# Mutating a minibinder against S-phase kinase-associated protein 1A

The target was S-phase kinase-associated protein 1A (Skp1) from Stramenopiles, possibly a single domain of it. The site was a largely helical surface, with hydrophobic side chains mixed among charged residues and loops.

Target sequence: MSDAAAPAQDAPAQEDLRKVNLVSMDGDSFEVSRSVAAMSELVKTLISDDADDDEVQEIPLPNVKSPVLSKVIEFCSQHHNSPMREIEKPLKSADMHDVVSDWDANFVDIEQEILFELILAANYMDIKSLLDLACAKVASMIKGKTPQEIRETFNIVNDFTPEEEAQIREENKWCEEA

Starting binder, 69 residues in three helices: QSFFSFFSSKKLSEKEFRKVVRKENKKYLSEPHQKLGEYLFDFFKEYAGLDPKQLEPAMKKIFKFFKNQ

This is the structural model for those sequences.
């Protein structure tokens, strides 16, 4: 029998299910598929194509705490094979459910500190869709607000000392000469 | 921090505001965070539709948070 194998059908999107371990700043290890990990351009450049299929590669992420890395992995698991749609500018609403999917809106309905940590982590790991989603949440929180309303949103109280004000006036003098 | 006082009491053009942001980025933020600060400024201006004076409290909060990291 010399019949050639049938030609491959239109290939579906290929998902790399081989595992890597992402290791947080805290030393916690998170096993994920390479497809999920590759949402991060940083991690993608660190994954070795020559690795033995039986060996799980360790990828240290020393700038990302465990709770934040867990959130990052949740996002990447959701979107590695279902890309987040582009967020329209300007935002048409301050309600994230009106501008992104319900999953994405719920994903960023979190404490402000964690949201800012996600921005840092997404930037560090180079996950543009996550960075844009987190930034869009901040933008939704400030949309249509005065500076004072924004201060109230972030619980900002008396951020400047008299010394800081004096220093800013001194540094600002050069701007007035142009 | 000196960056944040300017924007609560003084009108700045966008060029002047961006120049101050670059100066504060260099002074208080690591190099990767400097580019992030510029990205955030542009993002909020475009997506929230706010001018530089309106953005000052948000940028201050975020930069203060990043400095403490």

All structures and outcomes here were computed from predicted interfaces, and none was measured. Each candidate was made from the best design so far, called the baseline.

## 1. Phe7Leu and Gln54Glu

For predicted binding, Phe7Leu with Gln54Glu was about neutral, so the baseline stayed. Binder position 7 made no lasting contact either way, while position 54 only grazed target Pro147 and Ile150. Binder Lys64 gained a salt bridge to target Asp159, with no evident benefit.

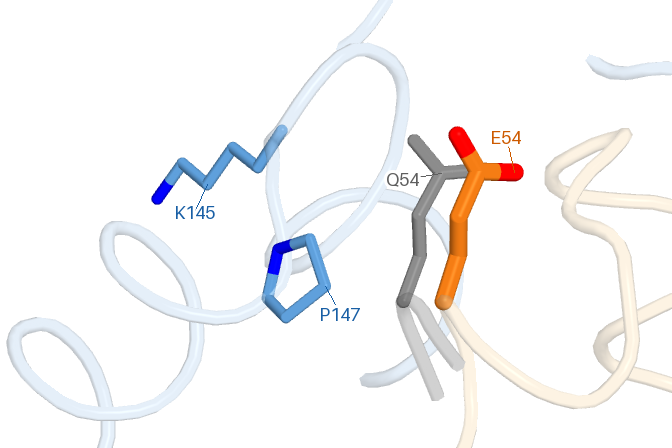
Gln54Glu, with the old side chain gray, the new one orange, and target Lys145 and Pro147 blue. Dashes in these pictures mark polar contacts in a single prediction; the discussion ignores those that don't recur across predictions.

## 2. Ser2His and Phe43Ala

Given Ser2His and Phe43Ala, the candidate was expected to fall far short of the baseline. Binder Ser2 was peripheral, but Phe43, in helix 2, had lain against target Asp132, Cys135 and Ala136. Alanine reached only Cys135, and the binder shifted. Losing the ring probably left that patch poorly filled.

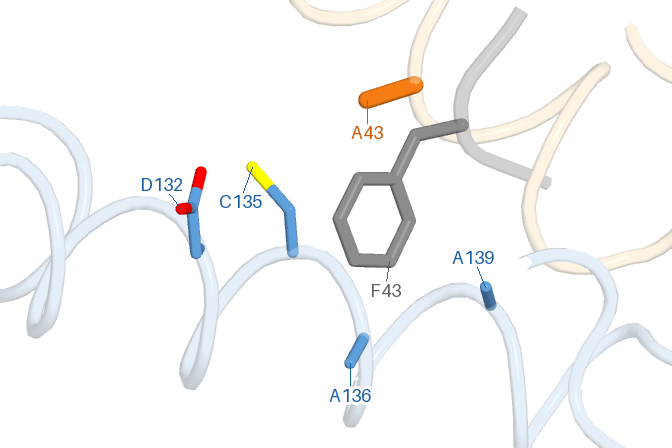
Phe43Ala beside target Asp132, Cys135, Ala136 and Ala139.

## 3. Phe4Tyr and Phe43Gln

With Phe4Tyr and Phe43Gln swapped in, the binder ended up weaker in the prediction. Its position 4 made no persistent contact. Gln43 kept target Cys135 and hydrogen-bonded to target Lys89, but the binder moved and its Tyr47 lost a hydrogen bond to the backbone of target Ile87. A new polar contact apparently could not replace the ring's packing.

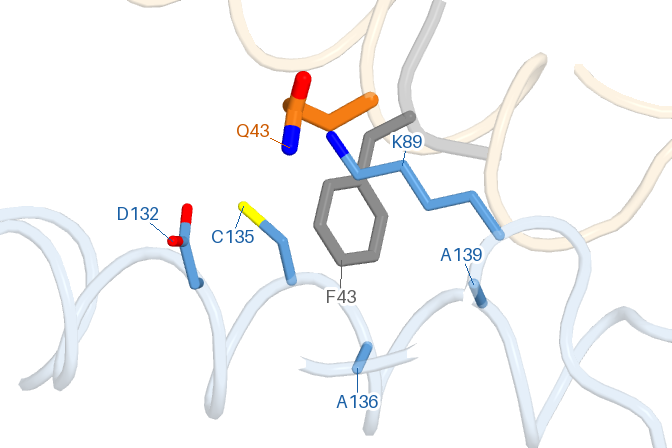
Phe43Gln with target Lys89, Asp132, Cys135 and Ala136.

## 4. Phe4Tyr, Gln54Glu and Pro57Leu

As far as modelled binding went, Phe4Tyr, Gln54Glu and Pro57Leu together were strongly detrimental. Binder Pro57, in helix 3, had nestled against target Pro147, Ile150 and Arg151, whereas leucine kept only Arg151. Binder Glu54 took up the other two, but the pose changed and binder Phe44 and Ala48 lost contacts. The compact proline may have helped seat the helices.

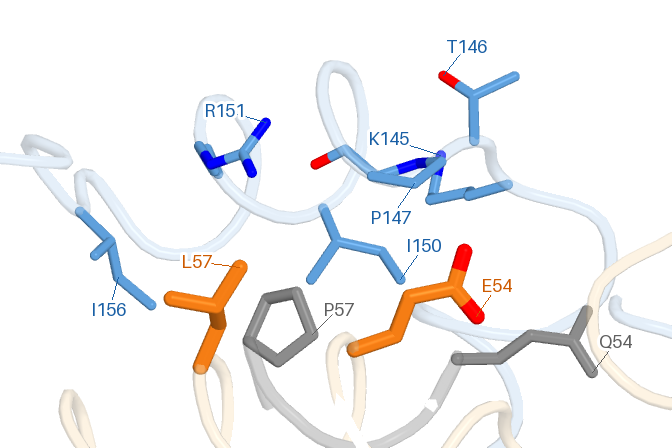
Pro57Leu and Gln54Glu near target Pro147, Ile150 and Arg151.

## 5. Tyr47Leu, Pro57Met and Phe65Asn

Carrying Tyr47Leu, Pro57Met and Phe65Asn, this candidate was predicted to bind far worse than the baseline. It could not be placed reliably, so only the old contacts were informative. Binder Tyr47 had lain along the target's Ile87 to Leu91 loop, hydrogen-bonding to its backbone, and binder Phe65 had covered target Glu113, Phe116, Glu117 and Leu120. With Pro57 also replaced, the blame could not be apportioned.

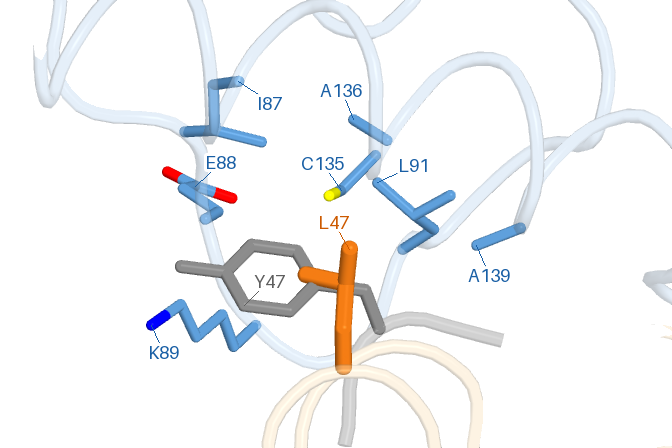
Tyr47Leu with target Ile87, Glu88, Lys89 and Leu91.

## 6. Phe43Tyr and Lys61Ile

Swapping in Phe43Tyr and Lys61Ile gave a weaker predicted binder. Tyr43 hydrogen-bonded to target Asp132 but lost Ala136, while Ile61 added target Ile142 and Ile150 to the lysine's contacts. The binder shifted, however, and its Phe44, Leu50 and Pro57 each lost packing, which may have outweighed those gains.

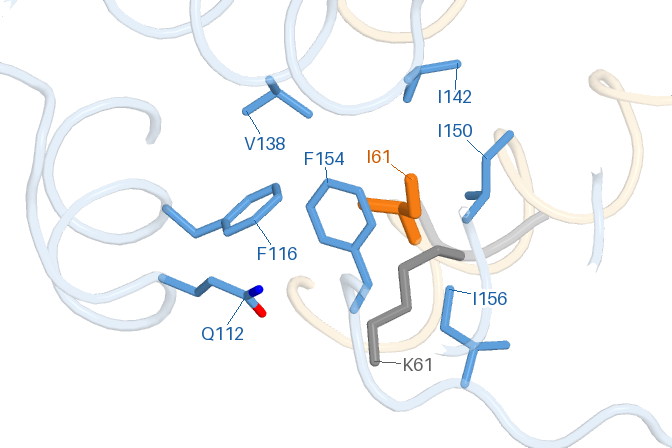
Lys61Ile among target Phe116, Ile142, Ile150, Phe154 and Ile156.

## 7. Lys11Ser and Phe66Leu

In terms of computed binding, Lys11Ser with Phe66Leu was roughly neutral. Binder loop position 11 had no stable contact, and Leu66 only brushed target Leu120, where phenylalanine had rested. A few other contacts slipped too, yet the ring seemed dispensable.

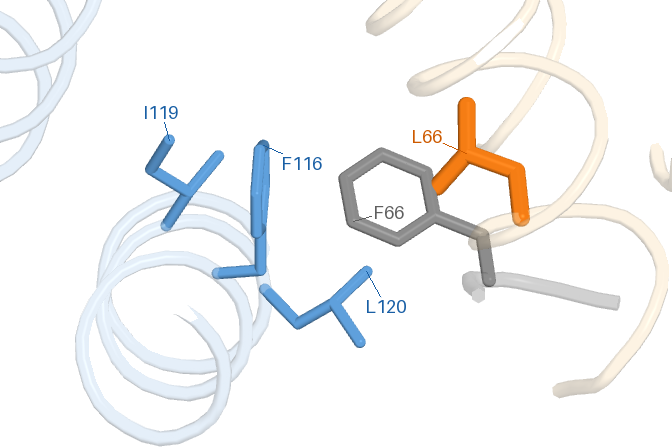
Phe66Leu near target Phe116, Ile119 and Leu120.

## 8. Gln1Asn and Ala48Val

Given Gln1Asn and Ala48Val, binding was expected to fall well below the baseline. The binder's first residue stayed free of lasting contacts. Its Ala48, at the end of helix 2, had fitted against target Ala139, Ile142 and Lys143. Valine lost Lys143, and binder Phe44, Leu50 and Pro57 also gave up contacts, suggesting too little room for a branched side chain.

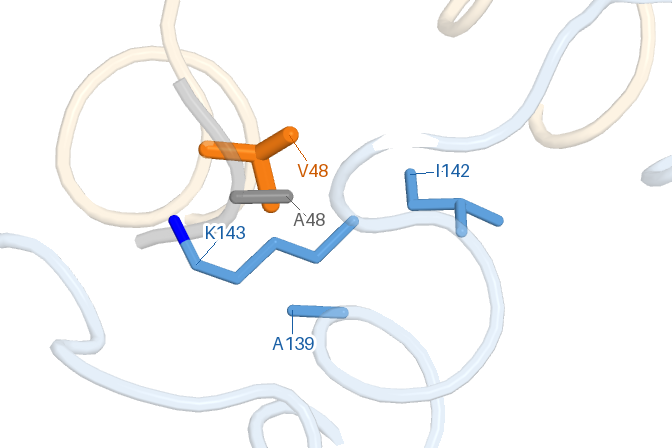
Ala48Val against target Ala139, Ile142 and Lys143.

## 9. Leu12Ile, Glu46Asp and Gln54Met

With Leu12Ile, Glu46Asp and Gln54Met, the binder came out much weaker in the model. Its Glu46 had formed a salt bridge with target Lys89, which the shorter aspartate scarcely reached. Binder Met54 settled on target Pro147, position 12 stayed off the interface, and the pose shifted. The lost bridge was a plausible cause, though not an isolated one.

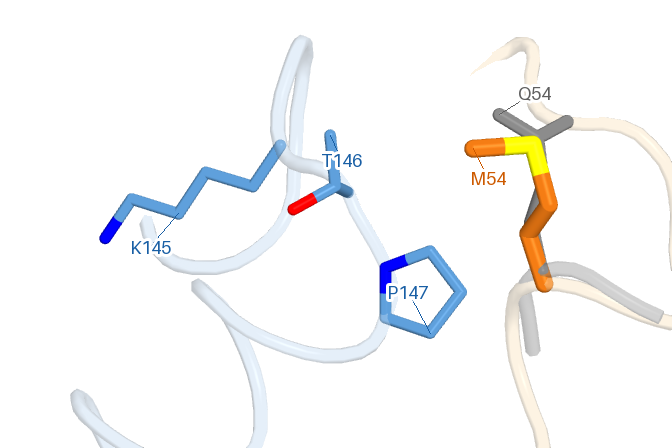
Gln54Met near target Lys145, Thr146 and Pro147, with the old binder laid onto the new pose.

## 10. Phe7Leu and Ala58Ile

For predicted binding, Phe7Leu with Ala58Ile was beneficial, and this candidate became the baseline. In binder helix 3, Ala58 had touched target Ile142 and Phe154; isoleucine kept both and reached Val138. Binder Leu40 gained target Ile119 and binder Lys64 bridged to target Asp159, although binder Lys61 left Phe154. Leu7 again made no lasting contact, so better filling of a hydrophobic hollow was the likelier explanation.

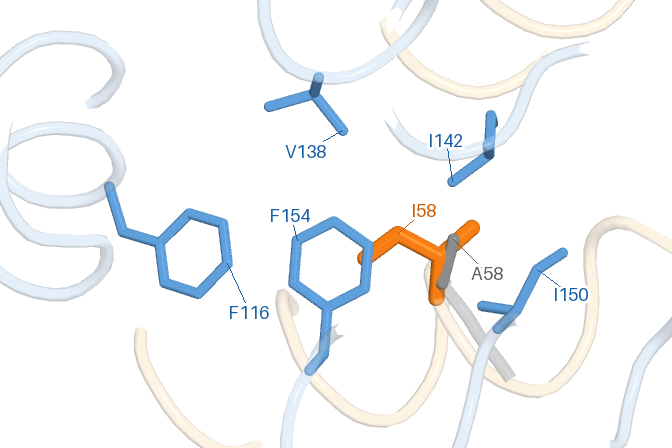
Ala58Ile among target Val138, Ile142 and Phe154.

## 11. Arg18Lys, Leu36Tyr and Leu50Phe

Given Arg18Lys, Leu36Tyr and Leu50Phe, the candidate was expected to trail the new baseline badly, and no trustworthy pose emerged. Binder Arg18 had been outside the interface, Leu36 had sat against target Ile119, Asn123 and Leu131, and binder Leu50 against target Ile142. Either aromatic replacement might have been too bulky.

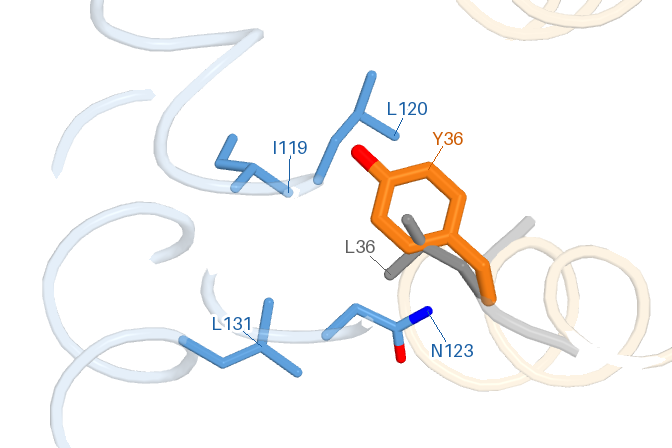
Leu36Tyr with target Ile119, Leu120, Asn123 and Leu131.

## 12. Phe4Tyr, Leu40Met and Ile62Val

Swapping in Phe4Tyr, Leu40Met and Ile62Val produced a stronger predicted binder, and all three were carried forward. Met40, in helix 2, kept target Ile119 and added Cys135, as suits a long, flexible hydrophobic chain. Binder Val62 eased away from target Phe116, and binder Tyr4 grazed target Pro62. The pose shifted, bringing binder Glu38 and Phe41 onto target Trp174, and Phe41 onto target Cys175 too. No single mutation could be credited.

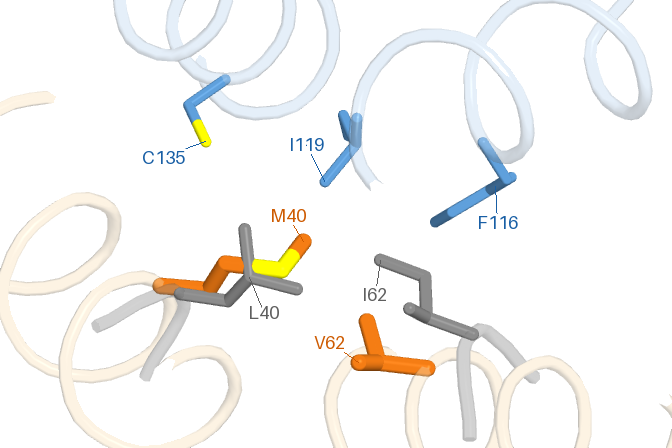
Leu40Met and Ile62Val with target Phe116, Ile119 and Cys135.

## 13. Gln54Glu and Pro57Leu

As far as computed binding went, Gln54Glu with Pro57Leu was highly detrimental. This time leucine kept the proline's partners and added target Ile156, but binder Phe44 lost target Cys135 and binder Ala48 lost target Lys143, as in candidate 4. Since Gln54Glu had been tolerated in candidate 1, suspicion fell on Pro57Leu, perhaps through poorer seating of helix 2.

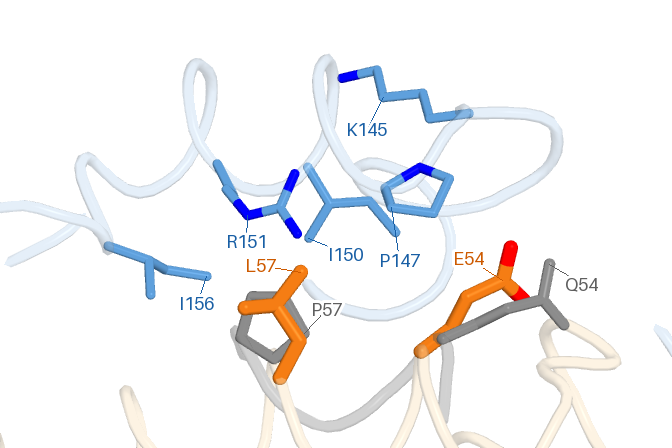
Pro57Leu and Gln54Glu beside target Pro147, Ile150, Arg151 and Ile156.

## 14. Pro32Thr, Gly37Ile and Lys64Met

With Pro32Thr, Gly37Ile and Lys64Met, the candidate was expected roughly to equal the baseline, which was kept. Binder position 32 lost a glancing contact with target Asn123, and Ile37 settled on target Trp174. Binder Met64 kept target Phe160 and added Ile168. The contacts did not explain why this extra packing brought no gain.

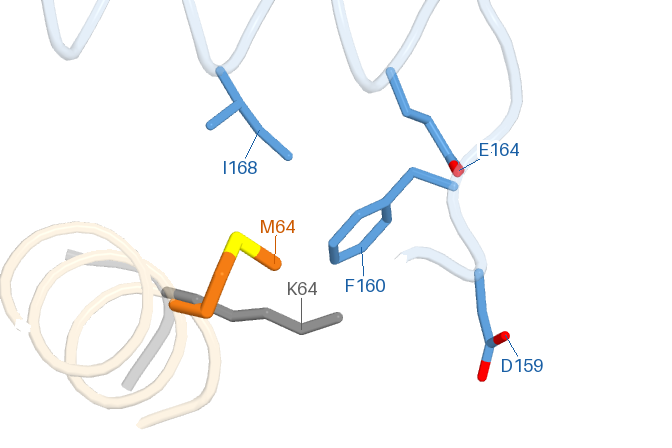
Lys64Met near target Asp159, Phe160, Glu164 and Ile168.

## 15. Gln54Glu and Phe63Val

Swapping in Gln54Glu and Phe63Val left predicted binding about the same, and neither was kept. Binder position 54 still skimmed target Pro147 and Ile150, while Val63 lightly touched target Asn172 and now Trp174. Neither position appeared to bear much load.

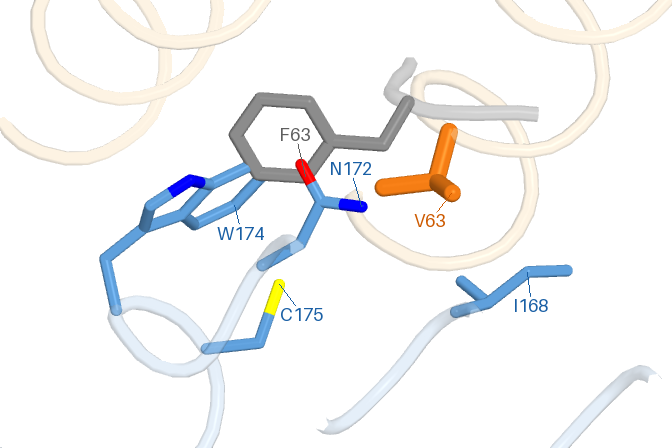
Phe63Val near target Ile168, Asn172, Trp174 and Cys175.

## The final design and what the target wants

Candidate 12 was the best overall, with a confidently modelled interface and better predicted binding than the start. It carried Phe4Tyr, Phe7Leu, Leu40Met, Ala58Ile and Ile62Val.

Final sequence: QSFYSFLSSKKLSEKEFRKVVRKENKKYLSEPHQKLGEYMFDFFKEYAGLDPKQLEPIMKKVFKFFKNQ

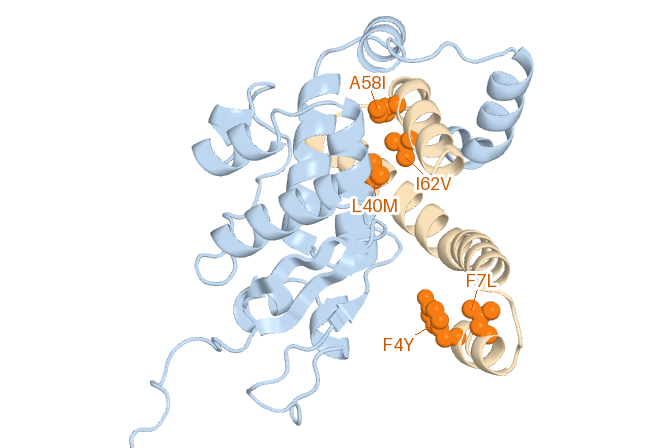
The final complex, with the target pale blue, the binder pale orange and the mutated side chains as orange spheres.

The predictions favored a hydrophobic face built from binder helices 2 and 3, though mutations came in groups and individual preferences remain inferences. On helix 2, that meant leucine at 36, methionine at 40, phenylalanine at 43 and a small alanine at 48. Binder Phe41 and Phe44 also packed but were never varied. Toward the target loop around Lys89, the favored residues were a glutamate at 46, long enough for the salt bridge, and a tyrosine at 47 that both packed and hydrogen-bonded.

On binder helix 3, the predictions favored proline at 57 and a larger aliphatic residue, isoleucine, at 58, with Phe65 covering target Phe116 and Leu120. Binder positions 63, 64 and 66 tolerated the substitutions tried.

The changes to avoid, on these predictions, were replacing binder Phe43 or Pro57, enlarging Ala48 and, less certainly, shortening Glu46 or putting aromatics at 36 and 50. Added bulk seemed to help only where there was room for it and helix 2 stayed seated.